The surface that the binder covered on lactoylglutathione lyase from Eubacteriales ran across several strands and onto the neighbouring loops and helices, mixing aromatic, aliphatic and charged side chains. The binder was a helical miniprotein of 70 residues.

The target sequence, possibly a single domain of the enzyme: MDKPIEDMRLAQIGFLVNDIEKTKKEFARFFGVEEPETVNSGEFEITKTQYRGEPAPKAKCYMTFFYFGDLQMELIQPNEEPSIWKEHLEQFGEGIHHISFNVKGMQKTISACEDWGMELLQKGEYRRGNGRYAFMDALDSLKVVVELLERDE

The starting binder: DEERFRRIAAAVAAYLERYLEENGIKYLATDRRPEFQALIDEIVEALGLTEEEVRAGIRQFELDNADDAP

Every verdict on binding rested on computed assessments of predicted structures, and neither structures nor outcomes were measured. Each mutant was made from, and compared with, the best binder so far, called the working design. Mutations always refer to the binder. The starting sequence could not be placed on the target with confidence.

## Mutant 1: R33Y, D68Q

With R33Y and D68Q in place, the binder appeared to match the working design in predicted binding. Neither tyrosine in the second helix nor a neutral amide in the C-terminal tail produced a reliable pose, and both were dropped.

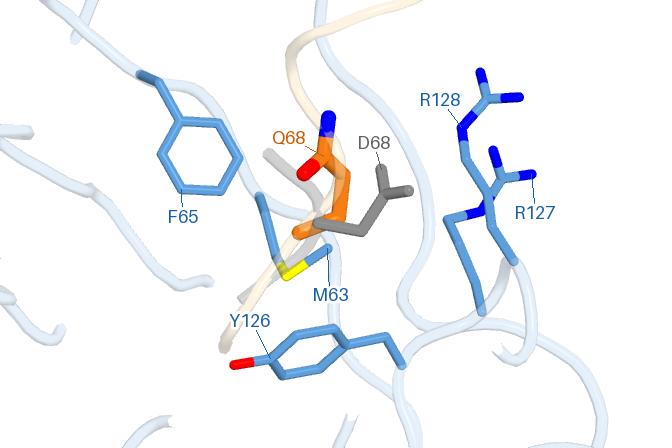
D68Q is shown with target Met63, Phe65 and Arg127, the old side chain in gray, the new one in orange and target residues in blue. Each close-up shows one of several predicted models, with close polar atoms joined by dashes; the text counts only contacts that most of the models share.

## Mutant 2: A13S, T30S

With A13S and T30S, the modelled hold on the target was essentially unchanged. These modest changes, in the first helix and the loop after it, left the placement uncertain and were not kept.

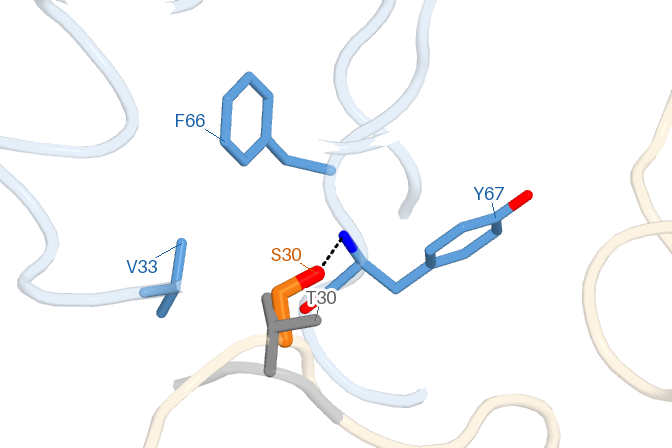
T30S is shown with target Val33, Phe66 and Tyr67.

## Mutant 3: Y27H, D68I

After Y27H and D68I, the binder was predicted to bind much as before. A smaller ring in the loop and a branched hydrocarbon in the tail still gave no dependable interface, so the starting sequence stayed.

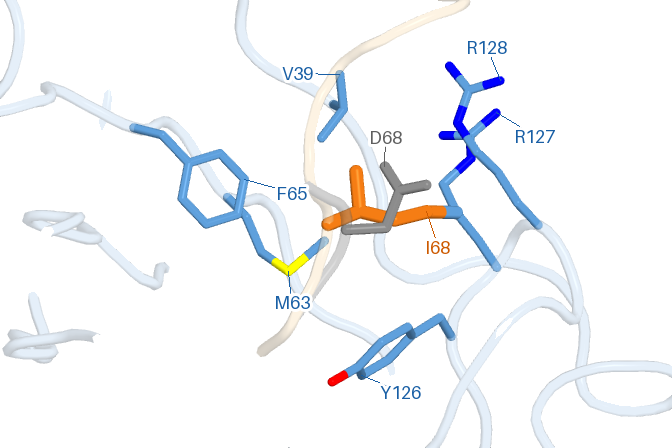
D68I is shown with target Val39, Phe65 and Arg127.

## Mutant 4: Y27K, A69M

For the Y27K/A69M mutant, the computed affinity held steady. Adding a positive charge to the loop and a flexible nonpolar side chain to the tail did not settle the pose, and neither was retained.

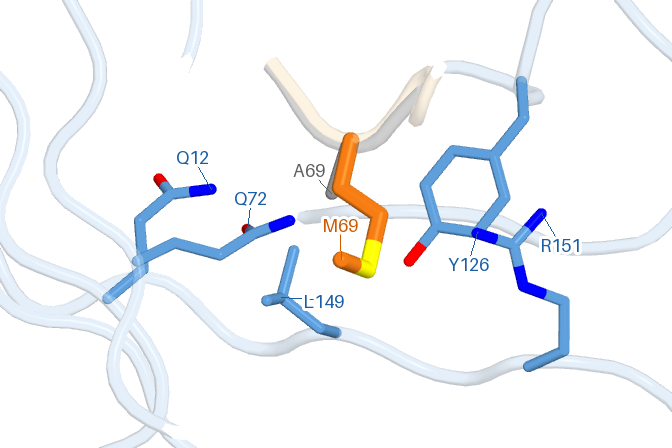
A69M is shown with target Gln12, Tyr126 and Leu149.

## Mutant 5: R33G, P70Q

With R33G and P70Q in place, the binder appeared in the predictions to equal the working design. Both mutations allowed more backbone freedom, in the second helix and at the chain end, but no trustworthy contacts emerged. Both were set aside.

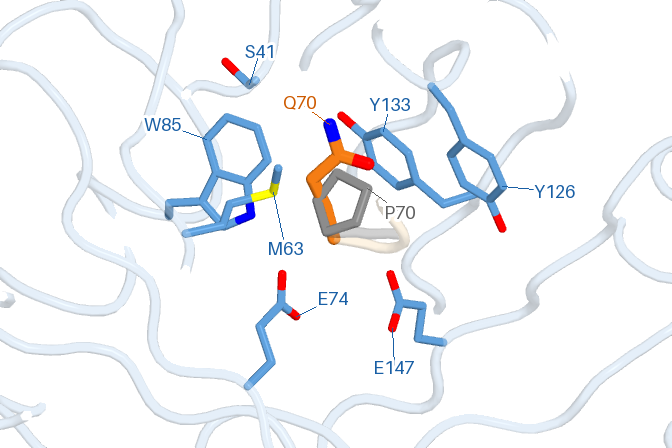
P70Q is shown with target Met63, Trp85, Tyr126 and Tyr133.

## Mutant 6: D31L, D68F

With D31L and D68F, the predicted hold on the target tightened greatly. A confident pose appeared, in which binder Phe68 lay against target Val39, Phe65, Arg127 and Arg128. An aromatic ring suits such surroundings, since it can meet both hydrocarbon and the flat faces of arginines. Binder Leu31, in the loop, only grazed target Val33.

The ring made the more conspicuous contacts, but removing a carboxylate at position 31 may also have mattered, and the two effects could not be separated. Both mutations entered the working design.

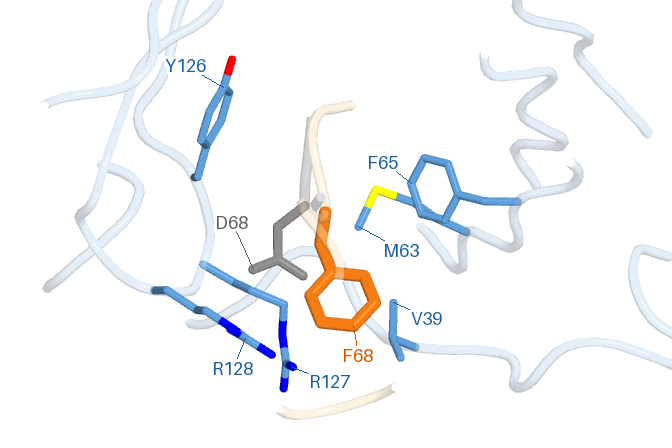
D68F is shown with target Val39, Phe65, Arg127 and Arg128.

## Mutant 7: L31V, R59P

After L31V and R59P, the binder was predicted to bind more loosely. Valine brushed target Val33 just as leucine had. In the third helix, binder Arg59 had formed a salt bridge with target Glu37, whereas proline kept contact without the charge pairing. That loss, or proline's tendency to disturb helices, plausibly contributed. The pair was rejected.

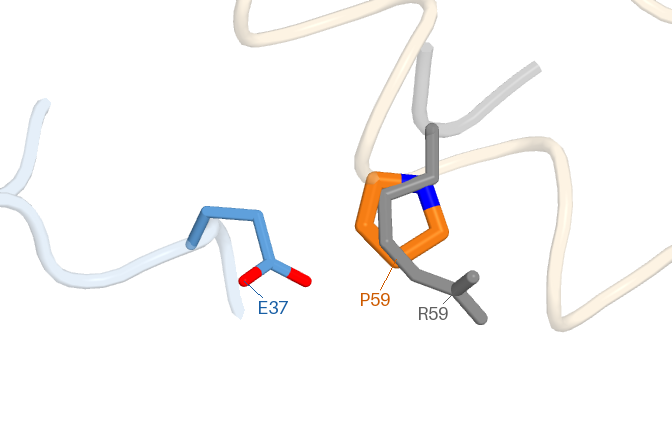
R59P is shown with target Glu37.

## Mutant 8: R6E, D64N

For the R6E/D64N mutant, the computed affinity stayed about level. Binder position 6, in the first helix, had no persistent target contact with either charge. Position 64, in the third, hydrogen-bonded to target Arg128 through its backbone, which asparagine did too. The working design remained as it was.

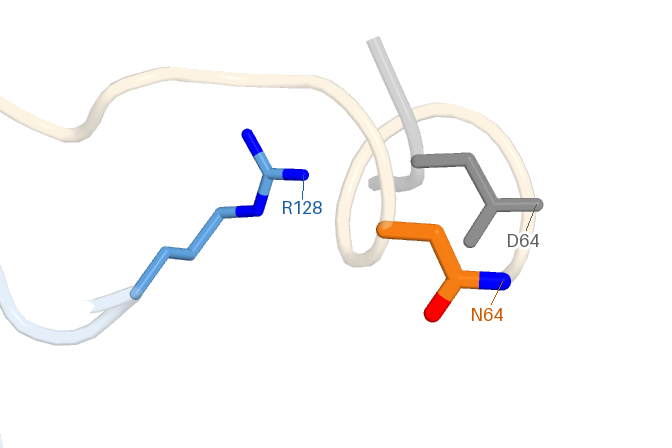
D64N is shown with target Arg128.

## Mutant 9: Y27Q, R32L, A69I

With Y27Q, R32L and A69I in place, the binder was predicted to underperform the working design. Binder Tyr27 had rested against target Tyr67 and Asp70, while glutamine found no lasting partner. Binder Leu32 could not replace arginine's hydrogen bond to the backbone of target Phe31 and merely skimmed target Glu34.

Next door, binder Arg33 lost its hydrogen bonds to target Gly32 and Val33 and its salt bridge to Glu34, although binder Arg59 gained a bridge to that glutamate. Binder Ile69 kept alanine's contacts, so the damage probably arose in the loop. None of the three was kept.

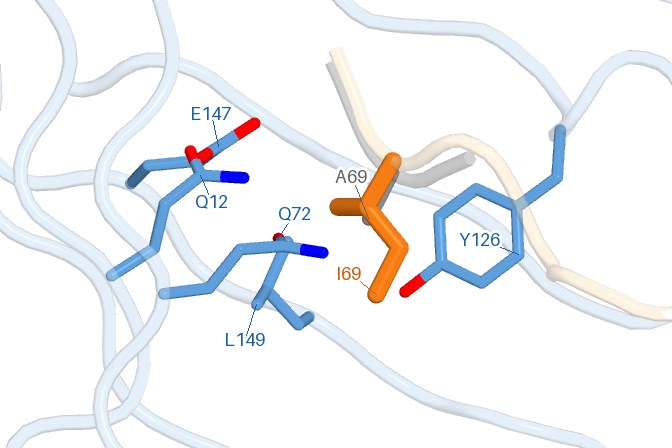
A69I is shown with target Gln12, Tyr126 and Leu149.

## Mutant 10: Y27H, D67E

With Y27H and D67E, the modelled hold on the target tightened. Binder His27 kept a ring against target Tyr67 but gave up contact with Asp70. In the tail, binder Glu67 preserved aspartate's packing and salt bridge with target Arg151 and added a backbone hydrogen bond to target Gln72. The longer side chain may have let the tail settle without breaking the ion pair, though either mutation could have brought the gain. Both were carried forward.

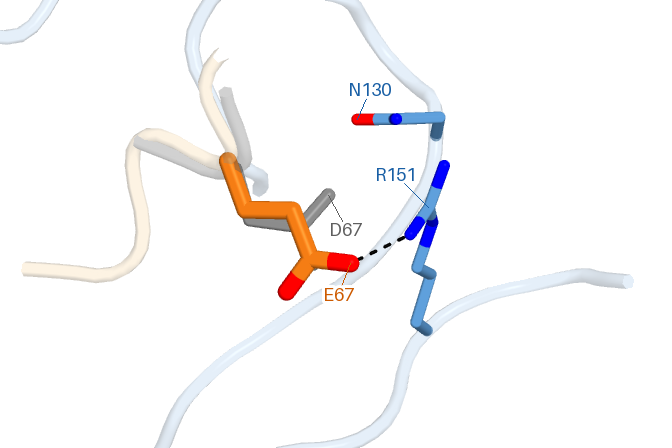
D67E is shown with target Asn130 and Arg151.

## Mutant 11: H27V, N65E

After H27V and N65E, the binder was expected to bind far more loosely, and its pose became uncertain. Valine removed the ring that had met target Tyr67. Glutamate added charge near an already acidic tail, where binder Asn65 had only brushed target Arg128. Without a reliable structure the cause stayed open, and both were discarded.

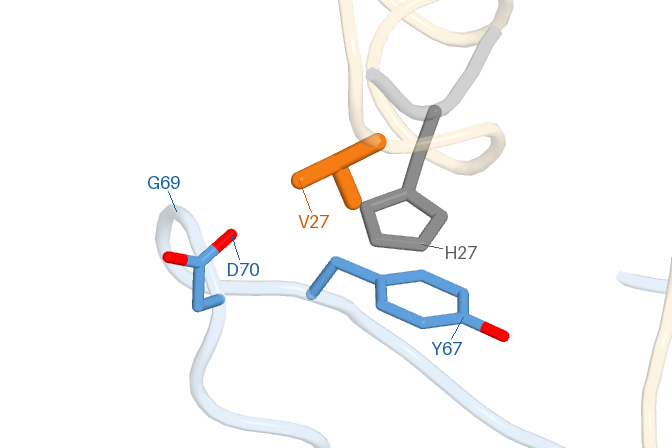
H27V is laid onto the earlier design's pose, with target Tyr67, Gly69 and Asp70.

## Mutant 12: L31E, F36Q

For the L31E/F36Q mutant, the predicted affinity declined. Binder Phe36, in the second helix, had packed against target Glu34, which glutamine scarcely reached. Binder Glu31 kept only a marginal contact with target Val33 and brought negative charge back near an acidic stretch of the target.

The loop also shifted: binder Lys26 lost its salt bridge to target Asp70 and binder Ala29 left target Tyr67. New contacts from binder Thr30 to target Val33 and the Tyr67 backbone apparently did not compensate, and the mutant was dropped.

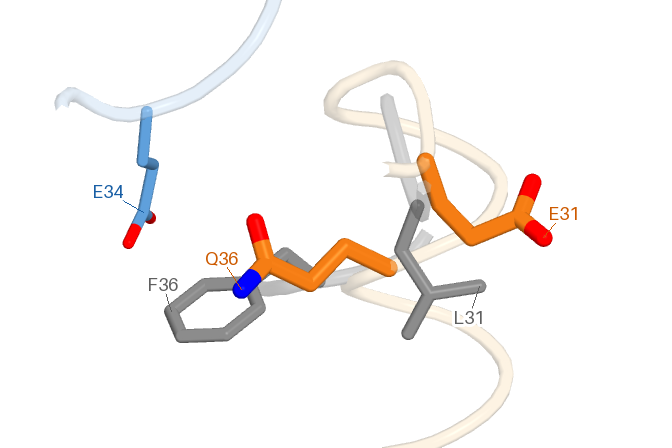
F36Q and L31E are shown with target Glu34.

## Mutant 13: R59N, F68Y

With R59N and F68Y in place, the binder fell short of the working design in computed binding. The shorter Asn59 of the binder hardly met target Glu37, against which arginine had packed. Binder Tyr68 kept target Val39 and Arg127 but exchanged Phe65 for Arg128, perhaps because its hydroxyl preferred polar surroundings. Either change could have been responsible, and neither was retained.

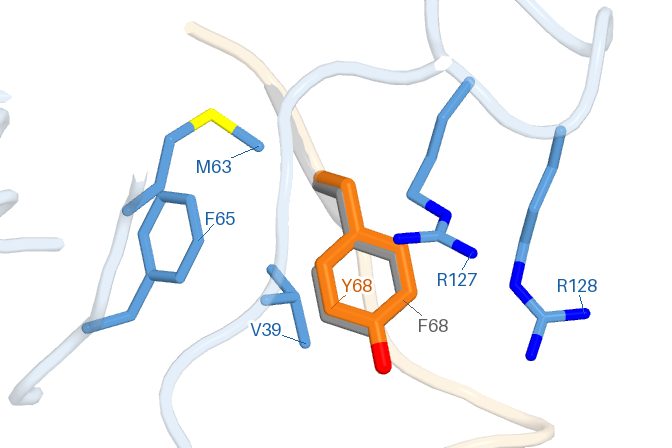
F68Y is shown with target Val39, Phe65, Arg127 and Arg128.

## Mutant 14: T30S, A69I

With T30S and A69I, the predicted hold on the target grew firmer. Binder Ser30 lightly touched target Val33 as well as Tyr67, which threonine had already grazed. Binder Ile69, like alanine, lay on target Tyr126 and Leu149 and bonded through its backbone to target Gln12, possibly covering that nonpolar patch more fully.

Elsewhere, binder Arg32 gained a hydrogen bond to the backbone of target Phe31. However, binder Glu67 lost its bond to target Gln72 and its packing on Arg151, and binder Phe68 left target Phe65. The contacts thus did not clearly explain the gain. Both mutations joined the working design.

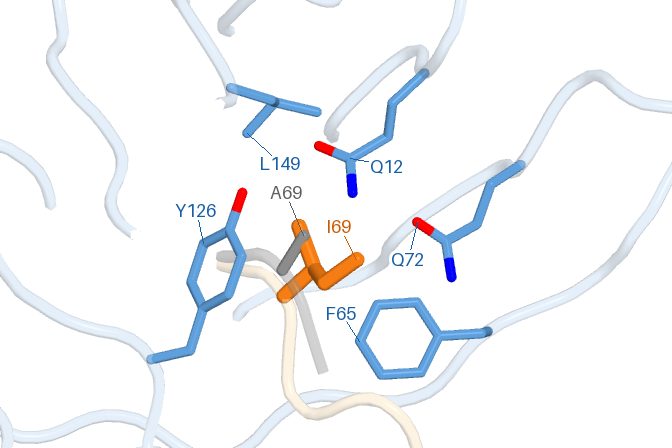
A69I is shown with target Gln12, Phe65, Tyr126 and Leu149.

## Mutant 15: S30Y, R59V, D64E

After S30Y, R59V and D64E, the binder was predicted to bind much more loosely. The contacts offered little explanation: binder Tyr30 gained packing on the target's Tyr67 and Phe68, binder Val59 still met target Glu37, and binder Glu64 kept the backbone bond to target Arg128. Crowding in the loop or the lost positive charge at position 59 may have been costly. All three were rejected.

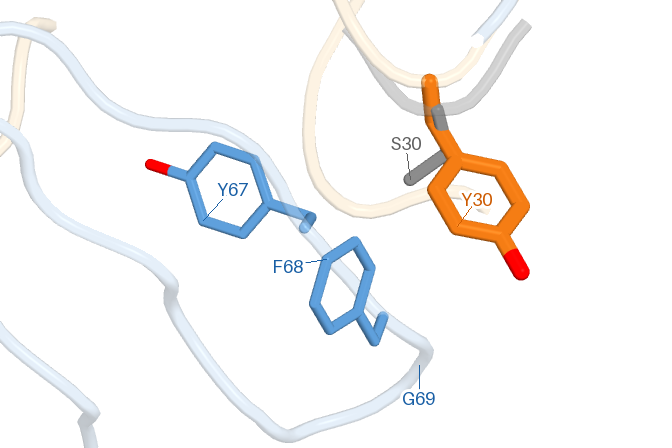
S30Y is shown with target Tyr67, Phe68 and Gly69.

## Mutant 16: K26Y, S30V, A66Y

For the K26Y/S30V/A66Y mutant, the computed affinity declined sharply, and no dependable pose remained. Tyrosine could not reproduce the salt bridge from binder Lys26 to target Asp70. The other mutations added bulk at the lightly engaged binder position 30 and at position 66, whose backbone had bonded to target Arg128. Any of these might have upset the fit, and none was kept.

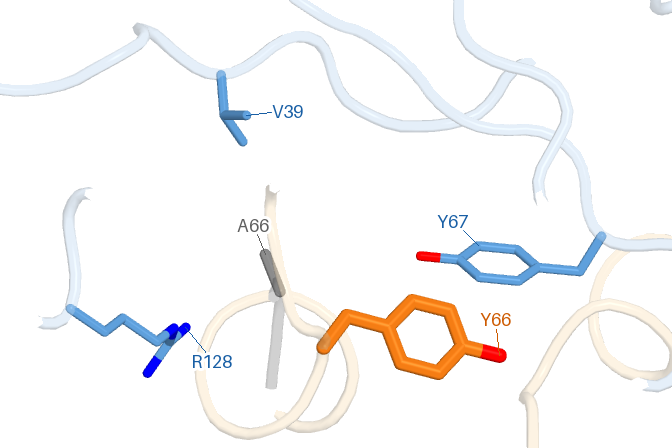
A66Y is shown with target Val39, Tyr67 and Arg128.

## Mutant 17: R33H, R59S, E62Y

With R33H, R59S and E62Y in place, the binder appeared to fall far below the working design in modelled binding. Binder His33 retained the hydrogen bonds to target Gly32 and Val33, but the salt bridge with Glu34 became a hydrogen bond. Binder Ser59 hydrogen-bonded to target Glu37 instead of packing against it, and binder Tyr62 reached Glu37 from a previously unengaged position. Binder Arg32 lost its bond to target Phe31.

Removing two arginines beside two target glutamates was a likely cause, which neutral contacts apparently could not offset. The mutant was discarded.

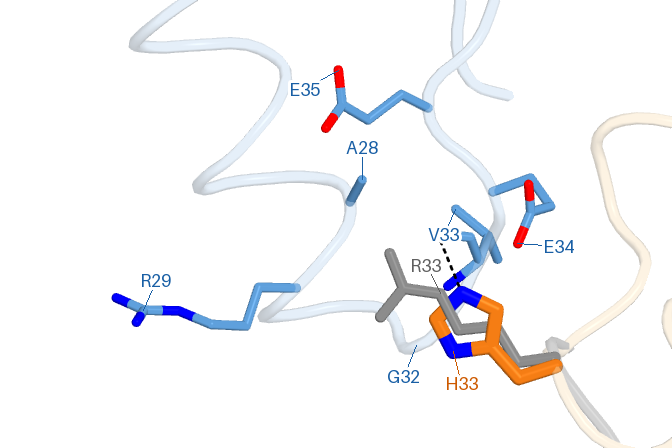
R33H is shown with target Gly32, Val33 and Glu34.

## Mutant 18: I25V, A29Q, I40V

With I25V, A29Q and I40V, the computed hold on the target tightened. Binder Gln29 lay against target Tyr67 as alanine had, perhaps offering the ring more surface. Binder positions 25, in the loop, and 40, in the second helix, had no lasting target contact before or after, so any effect was presumably indirect.

Binder Glu62 now packed on target Pro36 and hydrogen-bonded to the backbone of Glu37, despite bringing like charges together. This suggested a small repositioning that could not be traced to one mutation. All three were carried forward.

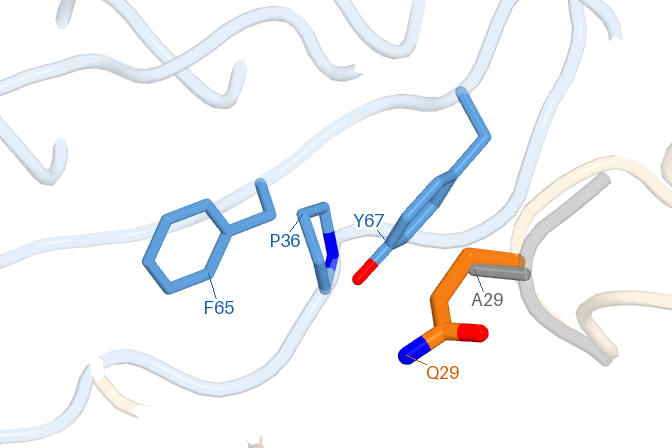
A29Q is shown with target Pro36, Phe65 and Tyr67.

## Mutant 19: F68S, I69A

After F68S and I69A, the binder was expected to bind about as before. Binder Phe68 had contacted target Val39, Met63, Arg127 and Arg128, whereas serine lay against Tyr126 and hydrogen-bonded to Arg128. Binder Ala69 kept isoleucine's contacts, and binder Glu67 gained packing on target Phe65. The tail seemed able to trade one set of contacts for another, making the ring dispensable in this setting. The mutations were not adopted.

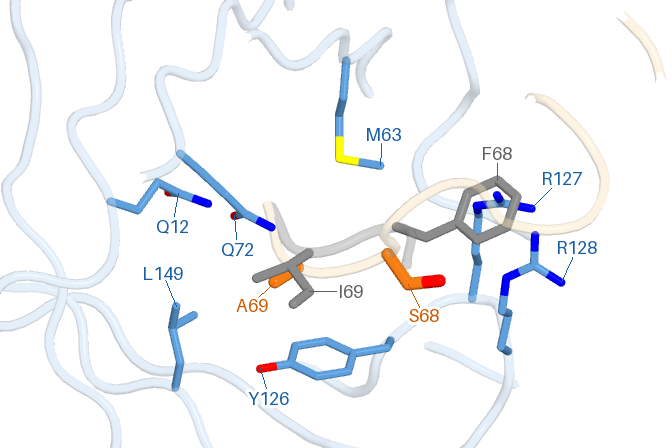
I69A and F68S are shown with target Gln12, Tyr126, Arg128 and Leu149.

## The final design

Mutant 18 was the best overall, with a confident interface and far better predicted binding than the start. It carried I25V, Y27H, A29Q, T30S, D31L, I40V, D67E, D68F and A69I.

Its sequence: DEERFRRIAAAVAAYLERYLEENGVKHLQSLRRPEFQALVDEIVEALGLTEEEVRAGIRQFELDNAEFIP

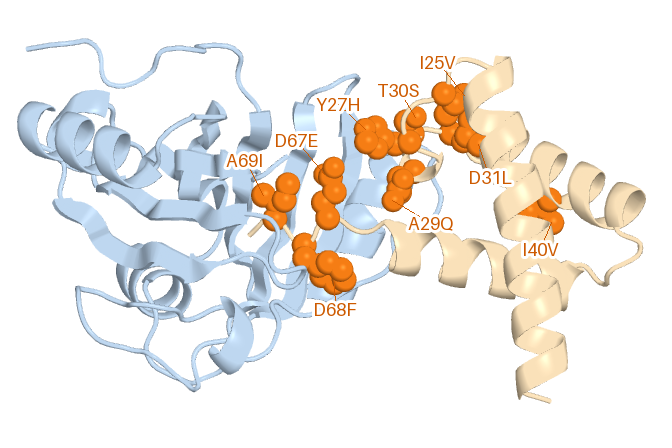
The whole final complex is shown with the target in pale blue, the binder in pale orange and the side chains that differ from the start as orange spheres.

## What the target asked of a binder

The predictions favored positive side chains facing the target's acidic loops. Binder Arg33 and Arg55 paired with target Glu34, binder Lys26 paired with target Asp70, and binder Arg59 lay against target Glu37. Packing supported these charges, from binder Phe36 on target Glu34 and from binder His27 and Gln29 on target Tyr67. The favored binder loop had a ring at 27, a small residue at 30, leucine rather than an acid at 31, and arginine at 32.

In the binder's tail, the predictions favored glutamate at 67 opposite target Arg151 and a nonpolar residue at 69 against target Tyr126 and Leu149. Binder Pro70 sat among target Met63, Trp85, Tyr126 and Tyr133. Phenylalanine suited position 68, although serine was tolerated alongside I69A. The binder backbone also contributed, bonding to target Arg128 from positions 63, 64 and 66 and to target Gln12 from 69.

The changes to avoid were removing positive charge at binder positions 26, 32, 33 or 59, losing the rings at 27 or 36, and adding bulk at 30 or 66. Once a pose was established, each accompanied weaker predicted binding, though always in combination with other mutations.